User: How does a small binder grip a site where greasy side chains lie among loops, backbone polar groups and charges? The target is an HD domain-containing protein from Mycenaceae.

Target sequence: MKFLLLLAAAVAAVSGNKAKPAALPATFDAYVSTNIDELMARLSPVYVPLAELQAIAAGHPAERDASFKLAERLVPPESFLHSVRCYYFALGTLYSGFPSGTPGIPQIPATELATRLYHGAILHDLGWTQSTEGLAHPAHTMSFELFGGIRAYEHLQAEAPSLNGTEVSDIVQSIMLHTLAPGWSLGMSSATGMLLSLSAWFDVGGYDVAGPGSRDRMISRDTVREIEAAYPRGSFAKEGTAIVESEFARKPDCLISHMPGIPENLPTTIRVDPIVE

Starting binder: DDDDDDLSDEEKIDNAIEDALKRKLGLLYIQLMFVNFKIPDLQLQIKLETDGAEKAKLEAALAKAEAYEEELKKAIAEQKEKIKKFQAARAAK

Co-folded model of the target and the binder:
């Protein structure tokens, strides 16, 4: 598996932007180190056309459609497009050589990981609902990450019978923890949790979100440009700012309120401009 | 015919500049958050690591993260001062 990933990266580097990306490996590491600097150092971004990302066979299209429809109904419109971008950012990161075949690490089939990423990304901001239907749920007073996770759990149990308890737990935990820096477990994260967190923060802050150049290796700029062209940011910064301000005003103990400096500044940190011009 | 809430071109430009300065401050705080999560994780890994070569790598990573934390604190203070100066210049108009 390492040889195949190295070969794909070498082909992409030599061929430039004309090369077709290598096929994804059949499996990925189900758990990854929370050492993000080491993770990023191993990646090598390759251009993947959006159409190729859209063609990835995430399983069970009816269940995916059910998640899509729920999120489209409950999540504010620009925040819903943010969720769609997060899915494709996660898939693009898989093409950059995300860990695969590491000895001693359980492997998850690529189709299964893509399925978890679809549900996780699409559902991750259910807690941002401003609709009467969404706010009628009794968990609306919890921090939006946890509220969204509860809604995602209920939804997946009802509408995604192909997912077993372990798969649902991975998706829901990833949603509940996505705003906390990767590293929720002692040195390890699930692949789903790592990719969702990386993608959500990437959409907020771009390539420099964790420091200058911190995500340069995560995903190709040309791929990001195509994703943002198809799923534009629009007024996401304005919409997200209003929601986060409401979160702090209504929920003084929400998860992100305990991050020093973040409550005062997070509403102004969501990118107005595209990540790639 | 006039809207009471219309902003002049100068006010729109000043709003955009101030918003950009504040967004940069917010980005610096997100970067600080990430390094603040990294530091205690590295400290724990160092405490648990028994291989001397691996421990030395972790200690170097910790030192780098601590230095970056200090750089960020300085950058945040400087950015706050930039915002204060810009706001004062706007108020004097």

Model: It has to cover nonpolar surface without stranding polar groups away from water. Here the binder's second helix lays Ile30, Met33 and Phe34 against the target's Trp201. All structures and outcomes here are computed, not measured, and real binding may differ.

User: In the first step, do you estimate that Lys22Leu, Arg23Gln, Gln31Leu and Leu44Met together strengthen, weaken or preserve binding?

Model: They weaken it greatly, by this prediction. Originally, binder Lys22 and Gln31 hydrogen-bond to target Thr268 and Asp208 respectively, while binder Arg23 rests on target Thr268 and Val272. The variant cannot be placed reliably on the target, and no single substitution can be blamed.

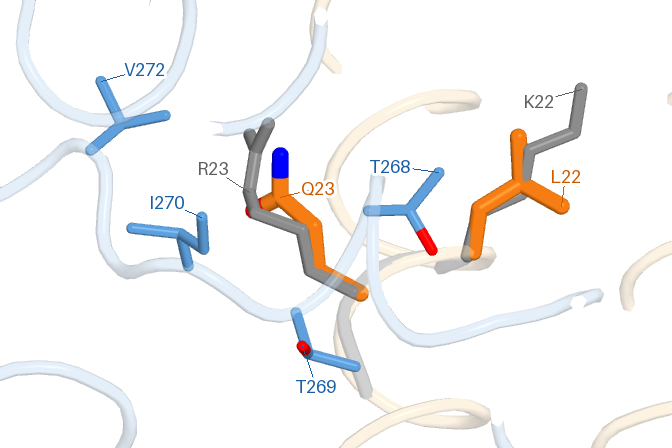
Arg23Gln and Lys22Leu overlaid on the earlier pose near target Thr268 and Val272, with old side chains gray, new ones orange and target residues blue. These views use one predicted model apiece and draw its polar contacts as dashes; only those that persist from model to model count as bonds in the text.

User: Should Leu27Tyr with Phe37Met, Asp41Phe and Leu44Arg be considered a gain-of-binding variant?

Model: No, it is predicted to lose binding. Binder position 27 trades packing against target Val209 for a hydrogen bond to the Thr269 backbone. Binder Met37 still meets target Ala181, and binder Phe41 and Arg44 reach target Leu186. The added contacts do not explain the loss.

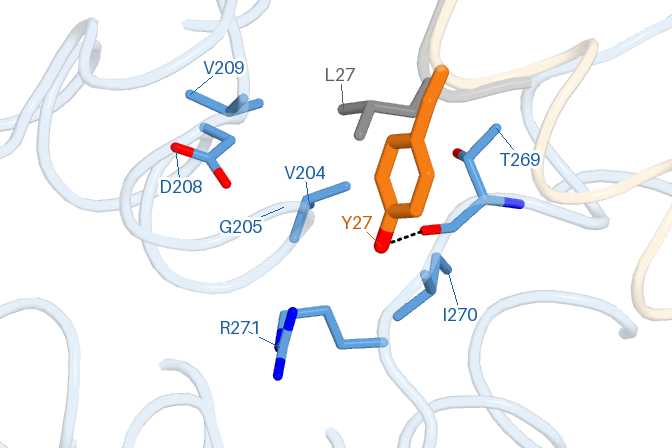
Leu27Tyr near target Val209 and Thr269.

User: Is the binder improved by Lys38Asn?

Model: It appears not; predicted binding worsens. Binder Lys38 forms a salt bridge with target Asp37, whereas the shorter, neutral asparagine finds no lasting partner. That charge pair probably contributes to the grip.

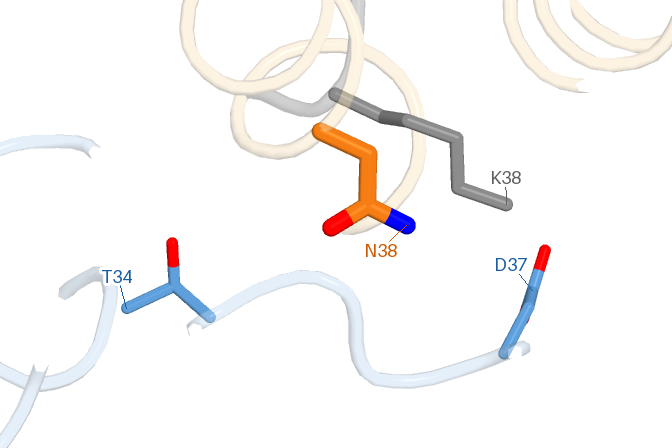
Lys38Asn near target Thr34 and Asp37.

User: What is your best estimate for Tyr29Arg?

Model: Weaker binding is expected. The binder's tyrosine lies against target Gly261 and Asn265, and arginine keeps only Asn265. Binder Lys22 and Arg23 also let go of target Thr268, suggesting a disturbance that spreads along the helix.

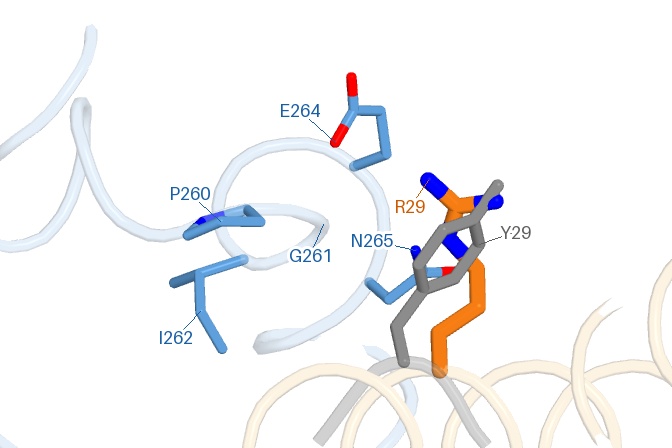
Tyr29Arg near target Gly261 and Asn265.

User: Does Tyr29Gln count as a gain of binding?

Model: No, it is about neutral in the prediction. Glutamine leaves target Gly261 and Asn265 for Pro263. Binder Asn36 picks up target Pro260, while binder Arg23 loses target Thr268. An aromatic ring seems dispensable here.

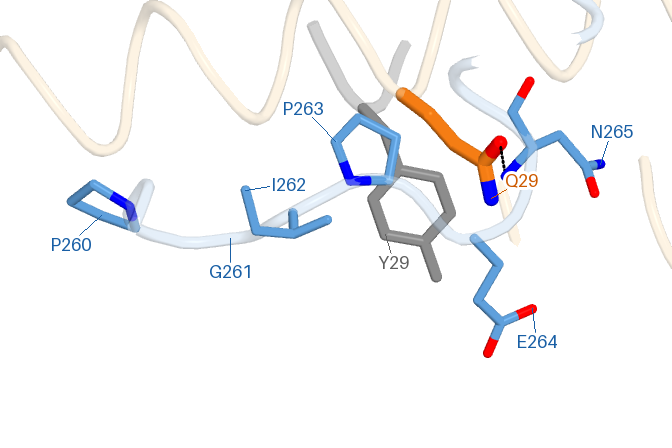
Tyr29Gln near target Gly261, Pro263 and Asn265.

User: Do Arg23Phe, Gly26Tyr, Tyr29Thr and Tyr68Gln together improve the binder?

Model: It appears not; predicted binding is far worse, with no dependable arrangement of the two chains. Beforehand, binder Gly26 just grazes target Asn265 and Thr269, so a tyrosine there may lack room, though the substitutions cannot be separated. The starting design remains the running best.

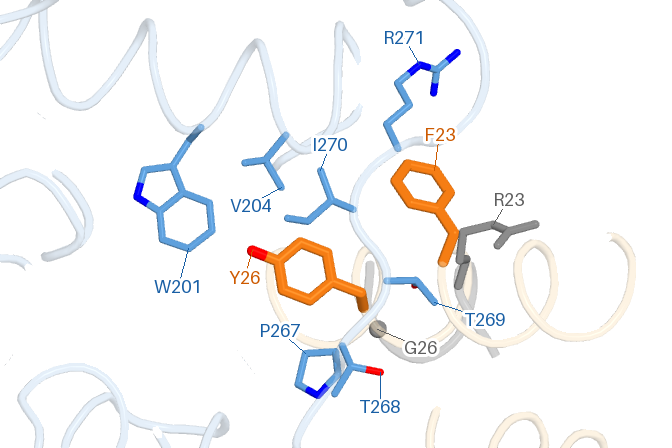
Gly26Tyr and Arg23Phe near target Thr268, Thr269 and Arg271.

User: Would Phe37Trp strengthen, weaken or preserve binding?

Model: Strengthen it, by this prediction. The binder's phenylalanine touches only target Ala181, but tryptophan spreads across Leu180, Ala181, Pro182 and Met259. Its larger ring probably buries more nonpolar surface between two target loops, outweighing a lost contact between binder Leu25 and target Asn265. This variant becomes the running best.

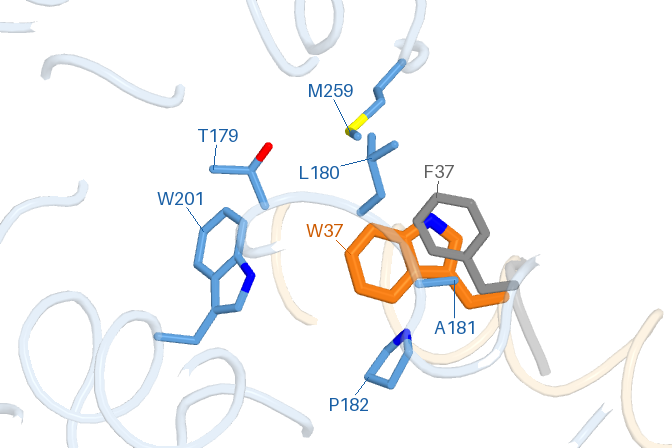
Phe37Trp near target Leu180, Ala181, Pro182 and Met259.

User: On that background, is Tyr29Val a gain-of-binding substitution?

Model: No, computed binding is about the same. Valine keeps target Gly261 and Asn265 and adds Ile262, while binder Leu25 regains target Asn265. A smaller side chain apparently suffices, but it is not carried forward from this step.

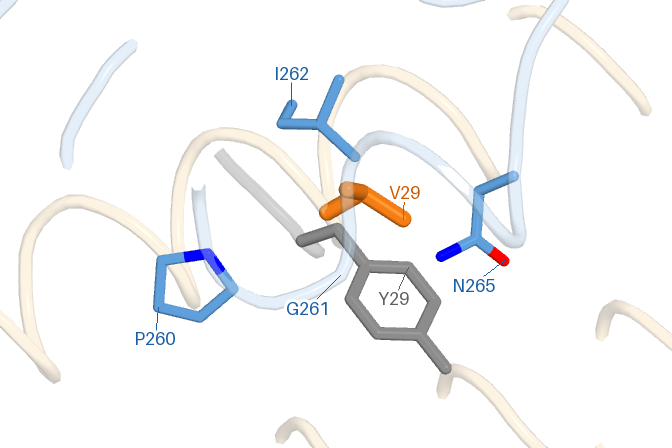
Tyr29Val near target Gly261, Ile262 and Asn265.

User: Is the running best improved by Trp37Leu?

Model: It appears not; modelled binding worsens. Of tryptophan's partners on the target, leucine retains only Ala181, and binder Asp41 loses a hydrogen bond to target Thr34. Leucine is hydrophobic too, but seems too small to span both loops.

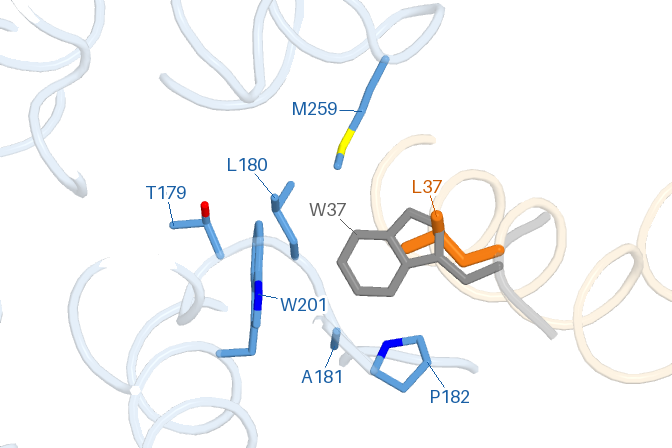
Trp37Leu near target Leu180, Ala181 and Met259.

User: And your estimate for Trp37Ile?

Model: Binding is predicted to weaken. Isoleucine exchanges tryptophan's partners for target Gly183 and Trp184. Despite some added packing elsewhere, binder Gly26 and Asp41 lose hydrogen bonds to target Thr269 and Thr34 respectively. Like leucine and phenylalanine, isoleucine misses target Met259, suggesting that reach matters here.

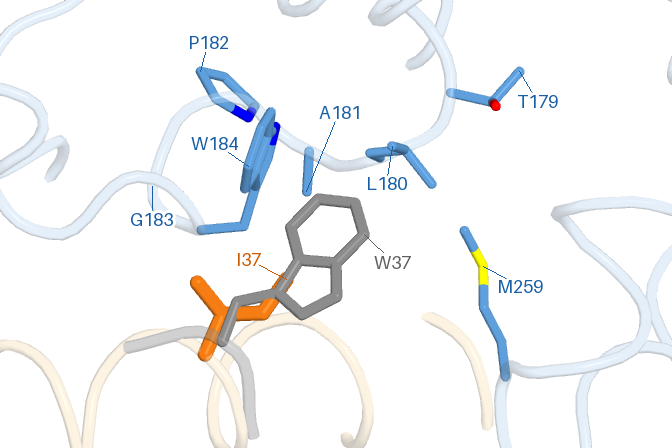
Trp37Ile near target Gly183, Trp184 and Met259.

User: Do Asp1Glu, Arg23Val, Gly26Ser and Phe34Trp make a gain-of-binding variant?

Model: No, a large loss is predicted. Binder Trp34 keeps target Trp201 and Ala210 but swaps Val209 for Ile36. Binder Ser26 hydrogen-bonds to target Asn265 and Thr268, while binder positions 23 and 33 release target Val272 and Met259 respectively. Extra bulk may unsettle the central packing, but this step isolates no cause.

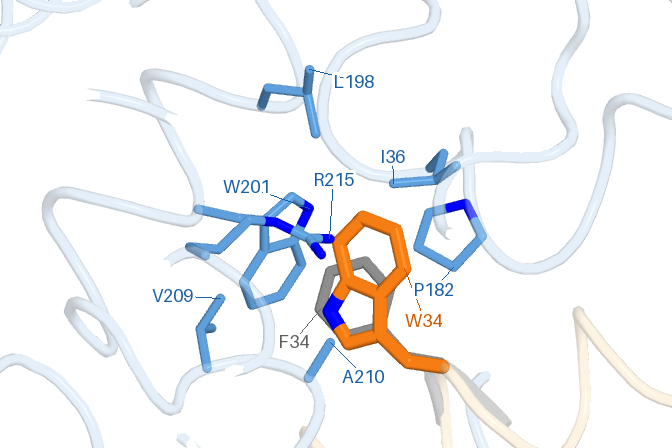
Phe34Trp near target Ile36, Trp201, Val209 and Ala210.

User: Is the binder improved by Asp1Asn, Asp9Pro, Tyr29Val and Asn36Gly?

Model: It appears so; predicted binding strengthens, and all four enter the running best. Binder Asn1 and Pro9 make no lasting target contact. Binder Val29 keeps target Asn265, and binder Gly36 brushes target Pro260. The binder shifts, bringing its Leu27, Ile30 and Leu32 onto target Gly205, Val209 and Gly261 respectively, while giving up contacts with target Thr269 and Pro182. This reseating may explain the gain. Tyr29Val alone is about neutral, so the other substitutions probably contribute, though none can be singled out.

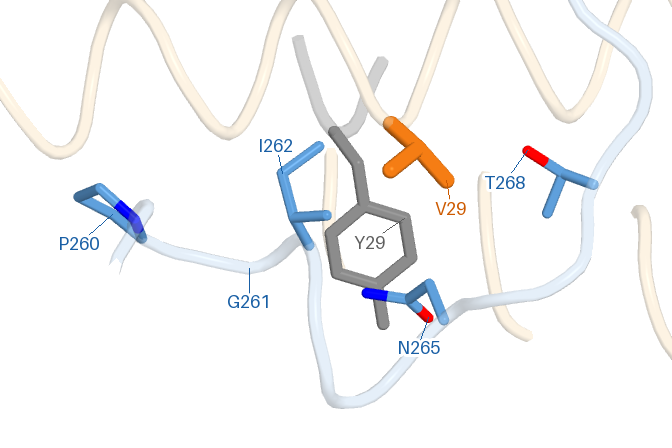
Tyr29Val near target Gly261 and Asn265.

User: What do you expect of Leu25Thr, Gln31Asn, Met33Ile and Trp37Pro together?

Model: Much weaker binding, by this prediction. Binder Asn31 still hydrogen-bonds to the target backbone, but binder Ile33 loses methionine's contact with target Trp201. Binder Pro37 only skims target Trp184, abandoning tryptophan's broad footprint. Proline also tends to disrupt helices, making it a plausible but unproven culprit.

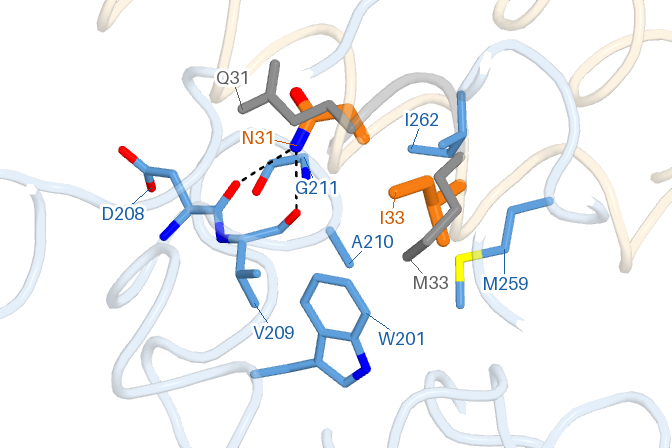
Gln31Asn and Met33Ile near target Trp201, Asp208, Val209 and Met259.

User: Should Ile76Gln be considered a gain of binding?

Model: No, it is expected to lose binding. Ile76, on the binder's third helix, lightly contacts target Asn265, and glutamine has no stable target partner. Binder Leu32 leaves target Gly261, while binder Lys22 and Ile30 gain target Thr268 and Thr269 respectively. These contacts hardly explain the loss; the isoleucine may support the binder's own packing.

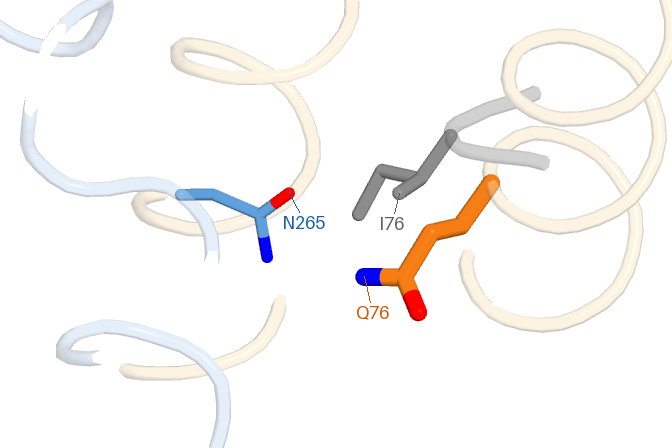
Ile76Gln near target Asn265.

User: Which design is best overall?

Model: The one carrying Asp1Asn, Asp9Pro, Tyr29Val, Asn36Gly and Phe37Trp. It is predicted to bind better than the start, with a confidently modelled interface.

Final binder: NDDDDDLSPEEKIDNAIEDALKRKLGLLVIQLMFVGWKIPDLQLQIKLETDGAEKAKLEAALAKAEAYEEELKKAIAEQKEKIKKFQAARAAK

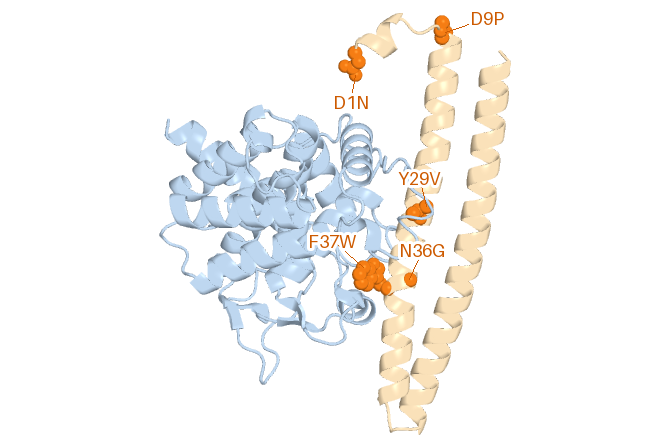
The final complex, with the target pale blue, the binder pale orange and side chains that differ from the start as orange spheres.

User: What does this target want from a binder?

Model: The predictions favor a helix with a nonpolar face, where binder Ile30, Met33 and Phe34 cover target Trp201 and a broad tryptophan at binder position 37 spans the loops bearing target Ala181 and Met259. Polar anchors flank that face: binder Gln31 hydrogen-bonds to the backbone of target Asp208, and positively charged binder Lys38 pairs with target Asp37. Binder position 29 accepts tyrosine, glutamine or valine.

On the binder, the predictions disfavor arginine at 29, smaller side chains at 37, asparagine at 38 and glutamine at 76. Extra bulk at 26 or 34 and proline at 37 also look risky, though that evidence comes only from combined substitutions.